A minibinder against a Rhodobacterales amidophosphoribosyltransferase

Target sequence: MQTLAKLIYPAQCLTCDEMIEVARGLCPKCWSHTPFIVDPPCDACGRPLIGEAQEGDLCDDCRANPRLWDRGRAAMLYAENGRSMVLKFKHGDRTDLARSAGAWLAQAATPLVCEDTLVAPVPLHWLRVLQRRYNQSALLAAQVSKLHGLDYCPDLLRRPVATRKLDGMTADQRHETVSGAIKVTPKRAKRIAGRHVLLIDDVMTTGATLTQCARVCLEAGASHISIAVLARVAREV

Starting binder, 72 residues: QGYEHFSPELQALYRRQMRSLRRYFLISGLSEETVDEVMESVSRAVGARDYENKEQLQQAFVKQYERFVDLL

The predicted pose of the binder on its target:
């Protein structure tokens, strides 16, 4: 079955489109340039640690500036093919990447999950909501929840959308664009109380967005927060 | 195993690529038993040679990935 499908619909490398034998995989060159995080990670932000690291260790930044969430993991560094993959996923409308990237993220997130974990994506930036774009973090979160058999809430969090130019035309009235502050979706708030919430995003730089998500979940009564991202932006130490 | 003679920089790359390759085959669906056999073969093949720089060692791992990727 798989062999016949390859003859009719040849598989392509997820990132460079070279023909390959493995469906939804990477060609040798792209694999070699994908910086999967396989070293012991910082237990808070997921960046790889240098030297002799133990489970639970933190990088210098997370030690000096404790995160609002409890634990974190990342599948890869935001570099080389990891960067290319995120950009294709984020801007190239490559929703087909979600299955493979989600599997890599699910594997990285294994130490974070428990039976009662509620999986939720970081919501789209408000500008992308206006453009009616899909949420890459929701696609990743769906795969993580599926592969771990976890409760999933794709609309747990939201960013309010500006009403500018949508309803003020006749009166020539305009509403100021509301900041993209992250909020819990009101009808979903009860799902957070007492729960471990696993927040999923495609890329983490400083963690500012994840901090906002964690804050509103904690305010809604989450017992603790974990984060998992496909790619972590980190400078080499 | 046979990589202790590598420079410290190459030893670090070797260990990282061994872990990366193993993890990738596991999450791609190979059994632990099959992955153990593959990685033992990779270890012998890569450790049997000398490398001048990171690029040469990386190319050796690319060849090992290509050698076994059809098992997926």
């Amino acid at each position: 079955m798989q062999t016949l499908a390859k003859l009719i619909y040849p598989a392509q490398c997820l990132t460079c489109d070279e023909m390959i034998e493995v469906a939804r995989g990477l060609c040798p060159k792209c694999w070699s340039h994908t910086p999967f995080i396989v070293d012991p990670p910082c237990d808070a932000c997921g960046r790889p640690l240098i030297g002799e690291a133990q489970e639970g260790d933190l990088c210098d930044d997370c030690r000096a500036n404790p995160r609002l969430w409890d634990r974190g993991r990342a599948a890869m560094l935001y570099a080389e093919n990891g960067r290319s993959m995120v950009l294709k996923f984020k801007h190239g409308d490559r929703t087909d990447l979600a299955r493979s990237a989600g599997a890599w993220l699910a594997q990285a997130a294994t130490p974070l999950v428990c039976e009662d974990t509620l999986v939720a994506p970081v919501p789209l930036h408000w500008l992308r909501v206006l453009q009616r774009r899909y949420n890459q973090s929701a696609l990743l979160a769906a795969q993580v929840s599926k592969l771990h058999g976890l409760d999933y809430c794709p609309d747990l969090l939201r960013r309010p959308v500006a009403t500018r130019k949508l309803d003020g035309m006749t009166a020539d009235q305009r509403h100021e664009t509301v900041s993209g502050a992250i909020k819990v979706t009101p009808k979903r708030a009860k799902r957070i109380a007492g729960r471990h919430v696993l927040l999923i995003d495609d890329v983490m730089t400083t963690g500012a967005t994840l901090t906002q998500c964690a804050r509103v979940c904690l305010e809604a009564g989450a017992s603790h927060i974990s984060i998992a991202v496909l790619a972590r932006v980190a400078r080499e130490v | 195993q046979g990589y202790e003679h590598f420079s410290p920089e190459l030893q670090a790359l070797y260990r990282r690529q061994m872990r990366s390759l193993r993890r990738y085959f596991l999450i791609s669906g190979l059994s632990e038993e099959t992955v153990d056999e593959v990685m033992e073969s990779v270890s012998r093949a890569v450790g049997a040679r000398d490398y001048e720089n990171k690029e040469q060692l990386q190319q050796a791992f690319v060849k090992q990935y290509e050698r076994f990727v059809d098992l997926l």

The site on the target ran from a loop around Val22 and Leu26, over a helix bearing Pro28, Trp31 and Ser32, to a loop carrying Phe36, Val38 and Asp39, with Trp104 and Gln107 on another helix. The binder met it with its first and third helices. All structures and outcomes here were computed, not measured. Each variant was made from, and compared with, the best so far, the working design.

The first variant was Q17M+Y65F. Gln17, in the binder's first helix, grazed target Trp31 and Ser32; Tyr65, in the third, lay against target Pro28 and Trp31 and hydrogen-bonded to the Leu26 backbone. The pair was predicted to be strongly beneficial and was carried forward. Met17 settled onto Trp31 and Ser32, Phe65 kept the ring contacts without the bond, and binder Ser20 gained a hydrogen bond to Trp31. A snugger, less polar cover for that tryptophan probably helped, though neither change was tested alone.

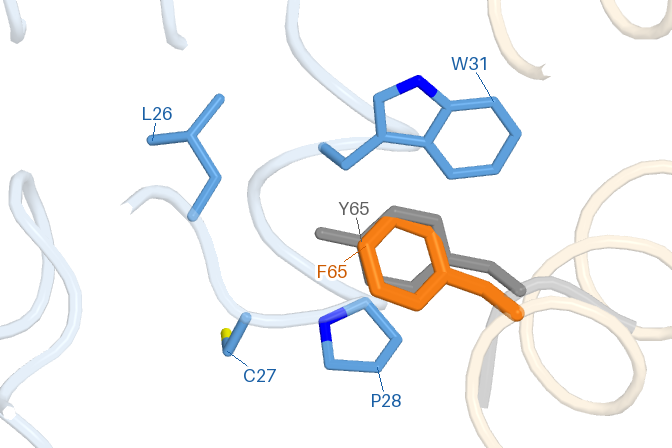
Y65F beside target Leu26, Pro28 and Trp31, with the old side chain gray, the new one orange and target residues blue. Here and below, any dashes link polar atoms that lie close in one sampled model; a bond that most other predictions lack is treated as absent in the text.

R19N+Q58E altered both helices. Binder Arg19 touched target Val38 and formed a salt bridge with Asp39, while Gln58 hydrogen-bonded to target His33 and the Ser32 backbone. The variant was far inferior by the score. It could not be placed reliably on the target. Asparagine has no positive charge and glutamate no side-chain hydrogen to donate, so either loss could have mattered.

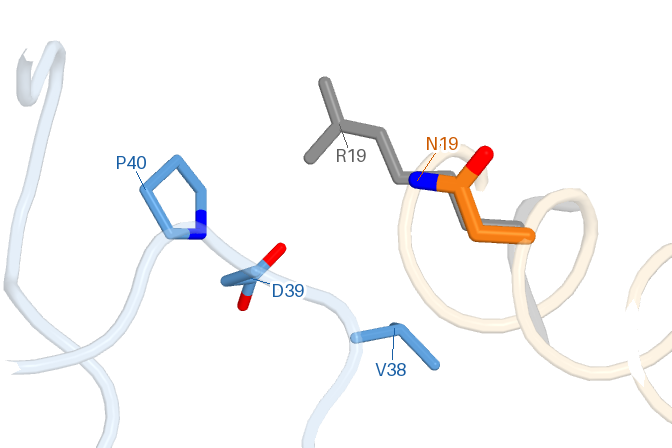
R19N with target Val38, Asp39 and Pro40.

In R23N+F65Y, the first change removed an arginine that lay along target Val38 and Gln107 and bonded to the Ile37 backbone; the second modified the ring on target Pro28 and Trp31. The modelled interaction got much weaker. Asn23 bonded to Gln107 and Tyr65 regained its backbone bond, but binder Ser20 lost Trp31 and Gln58 lost target His33. The new bonds apparently did not repay those losses.

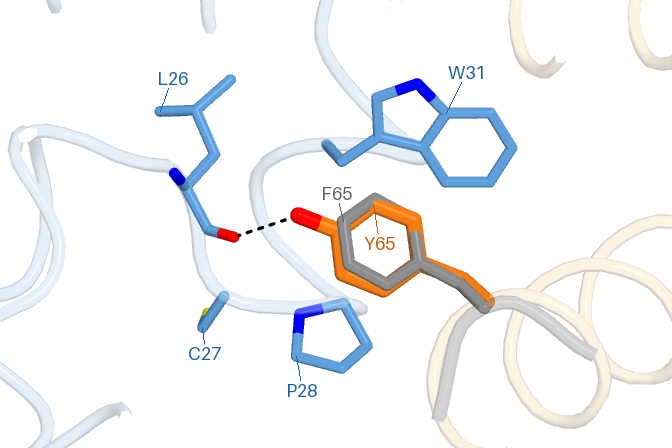
F65Y near target Leu26, Pro28 and Trp31.

S20D replaced the binder serine that sat against target Trp31 and hydrogen-bonded to it. This was predicted to be severely deleterious. No dependable binding arrangement emerged, probably because a carboxylate is costly to strip of water in a largely nonpolar setting.

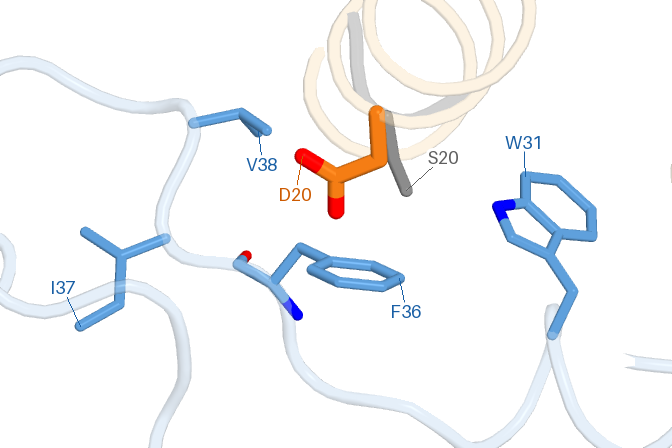
S20D laid onto the earlier design's pose, with target Trp31, Phe36 and Val38.

R23F came next, again removing the arginine's contacts with target Ile37, Val38 and Gln107. The modelled interaction got stronger, and the change was kept. Phe23 gave up the backbone bond but retained Val38 and Gln107 and added target Phe36 and Trp104. A broad ring seemed to suit this aromatic patch better than a flexible, charged chain.

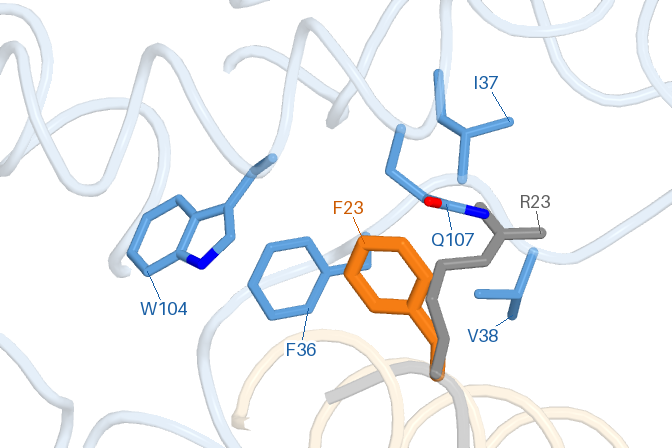
R23F among target Phe36, Val38, Trp104 and Gln107.

S20E returned to the serine bonded to target Trp31. By the score it was far inferior. The binder's placement was uncertain, suggesting that a longer reach did not make an acid any easier to accommodate.

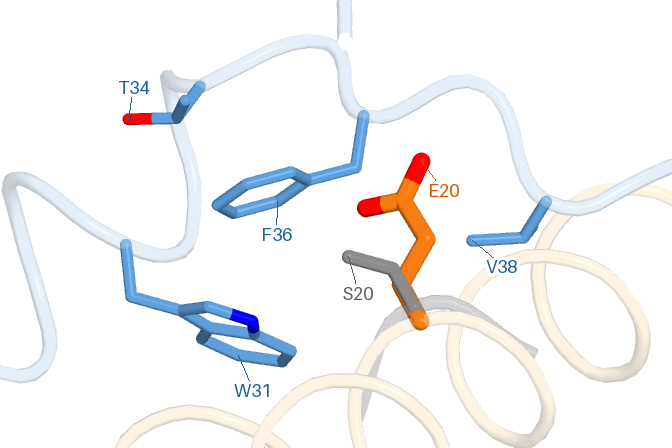
S20E with target Trp31, Thr34, Phe36 and Val38.

S20D was then tried with Phe23 present, the serine still holding target Trp31. The prediction was strongly deleterious. Once more no trustworthy complex formed, so the added ring evidently could not offset the aspartate.

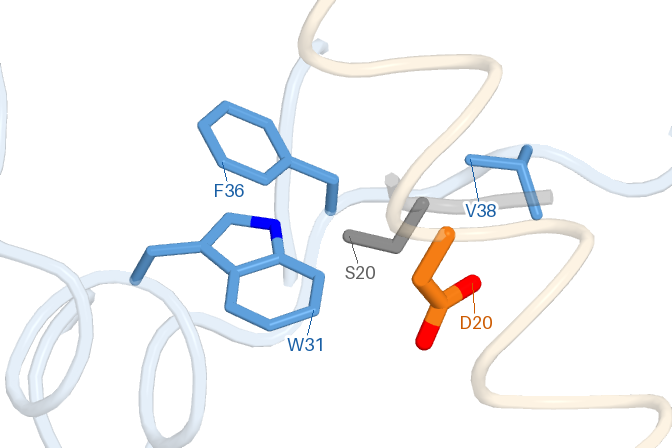
S20D beside target Trp31, Phe36 and Val38.

I27S+V69A shrank two binder side chains. Ile27, in the first helix, rested on target Ala103, Trp104 and Gln107, while Val69, in the third, had no persistent partner. The pair was superior by the score and became the working design. Ser27 still touched Trp104 and Gln107, Ala69 brushed target Val22, and binder Phe23 now reached target Ala108, although Gln58 lost its bond to target His33. Less bulk at 27 may have let the phenylalanine seat more fully, but the two changes shared the result.

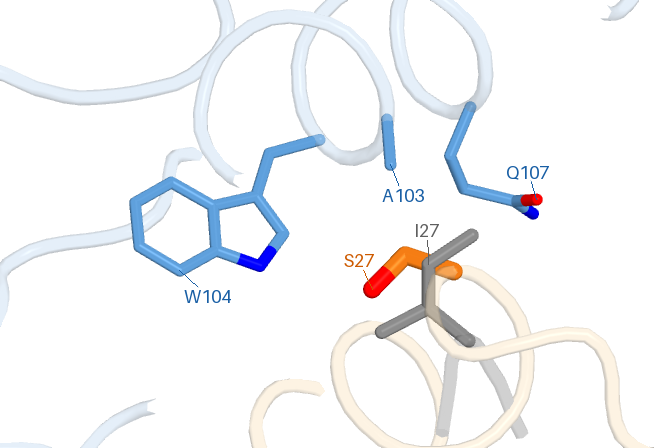
I27S against target Ala103, Trp104 and Gln107.

L26I+D70S changed binder Leu26, which just reached target Gln107, and Asp70, which lay near the like-charged target Glu21. It was predicted to be neutral and was not kept. Ile26 made firmer contact with Gln107, and Ser70 had no regular partner. Both positions seemed peripheral, unless their effects cancelled.

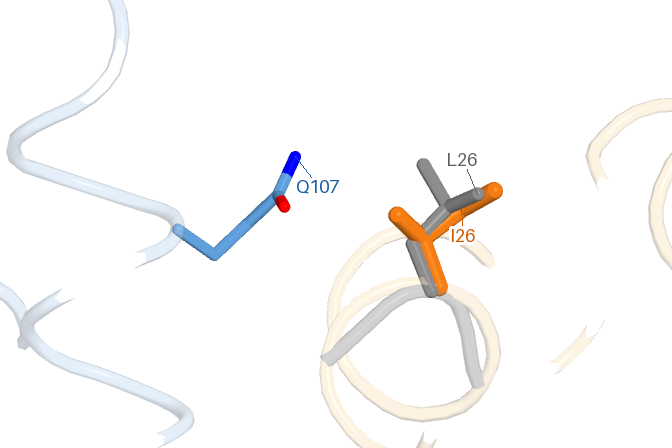
L26I next to target Gln107.

S27N enlarged the binder serine lying on target Trp104 and Gln107. The modelled interaction weakened. Asn27 added contact with target Ala103 and a hydrogen bond to Gln107, yet binder Phe23 lost target Ala108. This suggested that leaving room for the ring mattered more than extra contacts at 27.

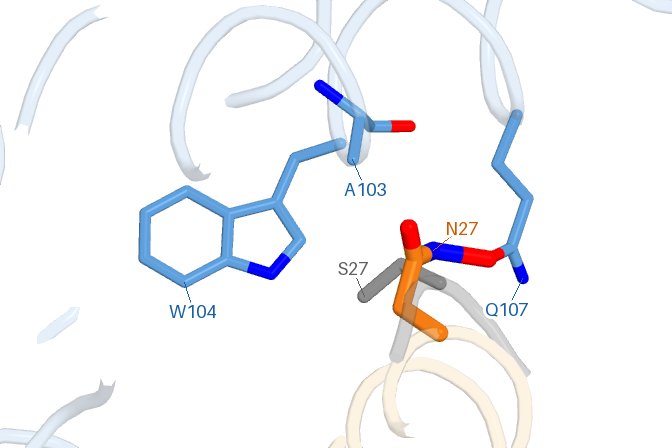
S27N with target Ala103, Trp104 and Gln107.

L21H+Y24F involved two first-helix residues touching target Trp31. Tyr24 also contacted target Leu26, Phe36 and Trp104, and hydrogen-bonded to the Leu26 backbone. The variant was inferior by the score. His21 stayed on Trp31, and Phe24 kept the packing and added target Gly25, but the bond was gone. The missing hydroxyl or the more polar histidine could have been responsible.

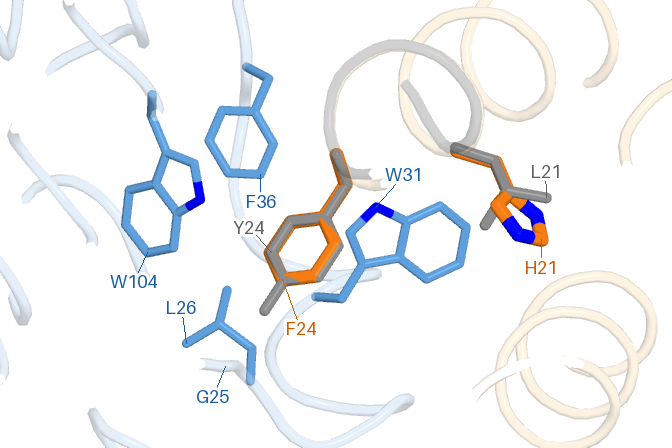
Y24F and L21H with target Gly25, Leu26, Trp31, Phe36 and Trp104.

F23L+F65Y changed the binder ring spanning target Phe36, Val38, Trp104, Gln107 and Ala108, and the one on Pro28 and Trp31. The predicted effect was heavily deleterious. Leu23 held only Phe36 and Val38, and binder Ser27 lost Gln107, so leucine was probably too small to bridge the patch. Tyr65 bonded to the target Leu26 backbone, but, as in every design with that tyrosine, binder Ser20 lacked its bond to Trp31.

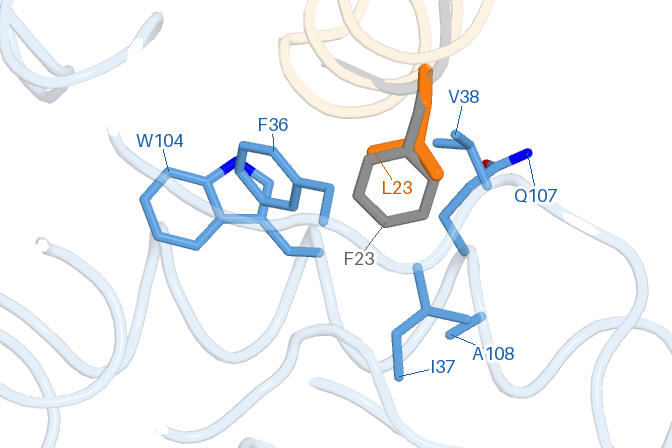
F23L among target Phe36, Val38, Trp104, Gln107 and Ala108.

S27M+L72D replaced the serine on target Trp104 and Gln107 and the binder's terminal leucine, which lay on target Val22. The modelled interaction became far weaker. Met27 added target Ala103, but binder Phe23 again lost target Ala108, and Asp72 made no lasting contact. Crowding at 27 and the lost nonpolar contact may both have contributed.

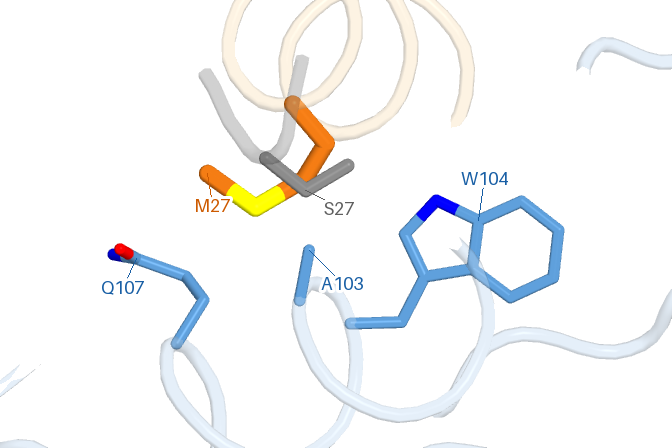
S27M beside target Ala103, Trp104 and Gln107.

A69M lengthened the binder alanine that skimmed target Val22. The score was essentially unchanged, and alanine stayed. Met69 reached target Ile20, Val22 and Pro28, and binder Arg16 gained a salt bridge to target Asp39. The contacts did not explain why nothing improved.

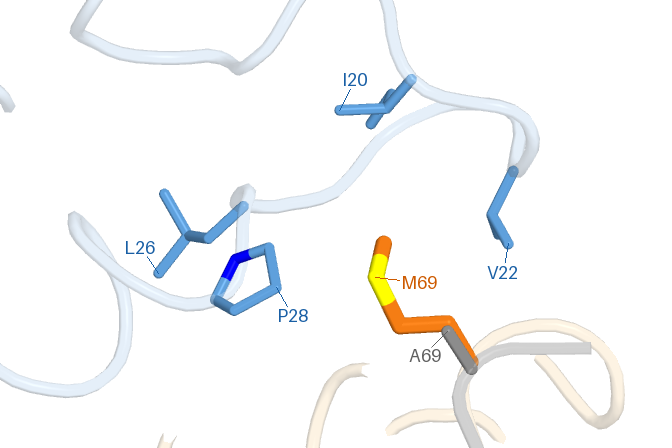
A69M with target Ile20, Val22, Leu26 and Pro28.

Y24F+F65E removed the binder hydroxyl bonded to the target Leu26 backbone and the ring covering target Pro28 and Trp31. It proved far inferior by the score. Phe24 kept its packing, and Glu65 still touched Pro28 and Trp31 while forming a salt bridge with target Arg24. That pairing was probably poor compensation for the lost bond and for putting charge on a nonpolar surface.

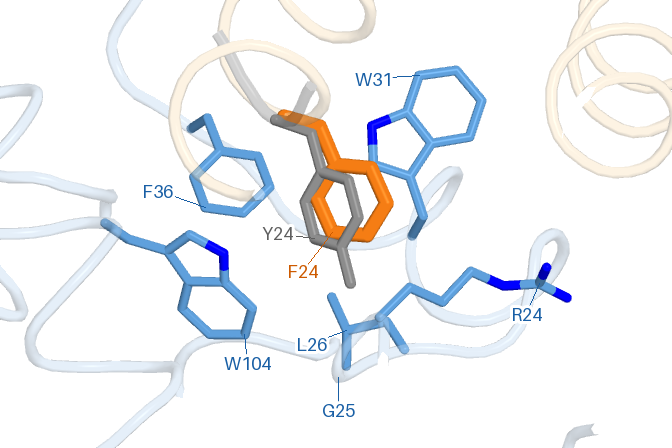
Y24F near target Arg24, Leu26, Trp31, Phe36 and Trp104.

R16K+R19K exchanged two binder arginines near target Val38 and Asp39: Arg16 made only glancing contact, while Arg19 touched the valine and paired with the aspartate. The exchange was predicted to be neutral and was not adopted. Lys19 stayed on Val38 and Lys16 took over the salt bridge, suggesting that either position could supply the charge.

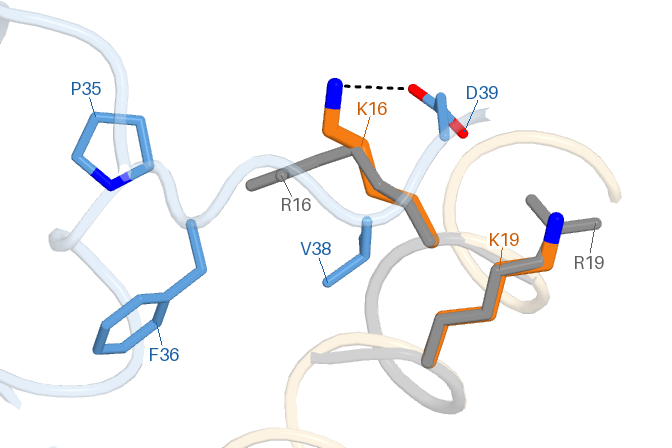
R19K and R16K beside target Phe36, Val38 and Asp39.

F23M+F61Y altered the binder phenylalanine stretching from target Phe36 to Ala108 and a third-helix one resting on target Trp31. The modelled interaction weakened sharply. Met23 retained only Phe36 and Gln107, binder Ser27 lost Gln107, and Tyr61 remained on Trp31. Reduced coverage at 23 was the likelier cause, although a cost from the new hydroxyl could not be excluded.

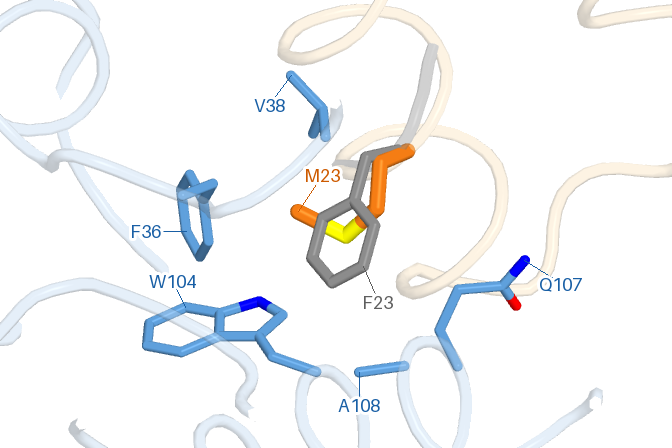
F23M with target Phe36, Val38, Trp104, Gln107 and Ala108.

The best design overall carried Q17M+R23F+I27S+Y65F+V69A. It was far superior to the start by the score, with a confidently predicted interface.

Final sequence: QGYEHFSPELQALYRRMMRSLRFYFLSSGLSEETVDEVMESVSRAVGARDYENKEQLQQAFVKQFERFADLL

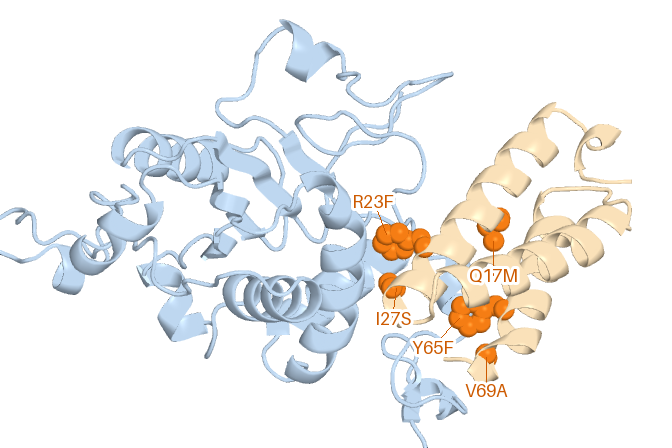
The whole final complex, with the target pale blue, the binder pale orange and side chains that differ from the start as orange spheres.

The predictions favored a mostly nonpolar cover for target Trp31, built from binder Met17, Leu21, Tyr24, Phe61 and Phe65, with a small, uncharged hydrogen-bonding serine at 20. They favored phenylalanine at binder 23, spanning target Phe36 to Ala108, and a small neighbor at 27. Positive charge near target Asp39, the Tyr24 hydroxyl, Gln58 on target Ser32 and Leu72 on target Val22 also looked worth keeping, though these were only changed in pairs. Binder positions 26, 69 and 70 appeared tolerant.

The clearest things to avoid in the binder were acids at 20 and, less severely, asparagine at 27. Paired changes also argued against nonaromatic residues at 23, methionine at 27, and tyrosine or glutamate at 65. Added hydrogen bonds and salt bridges did not reliably strengthen predicted binding; the models favored a close fit around the target's aromatic residues.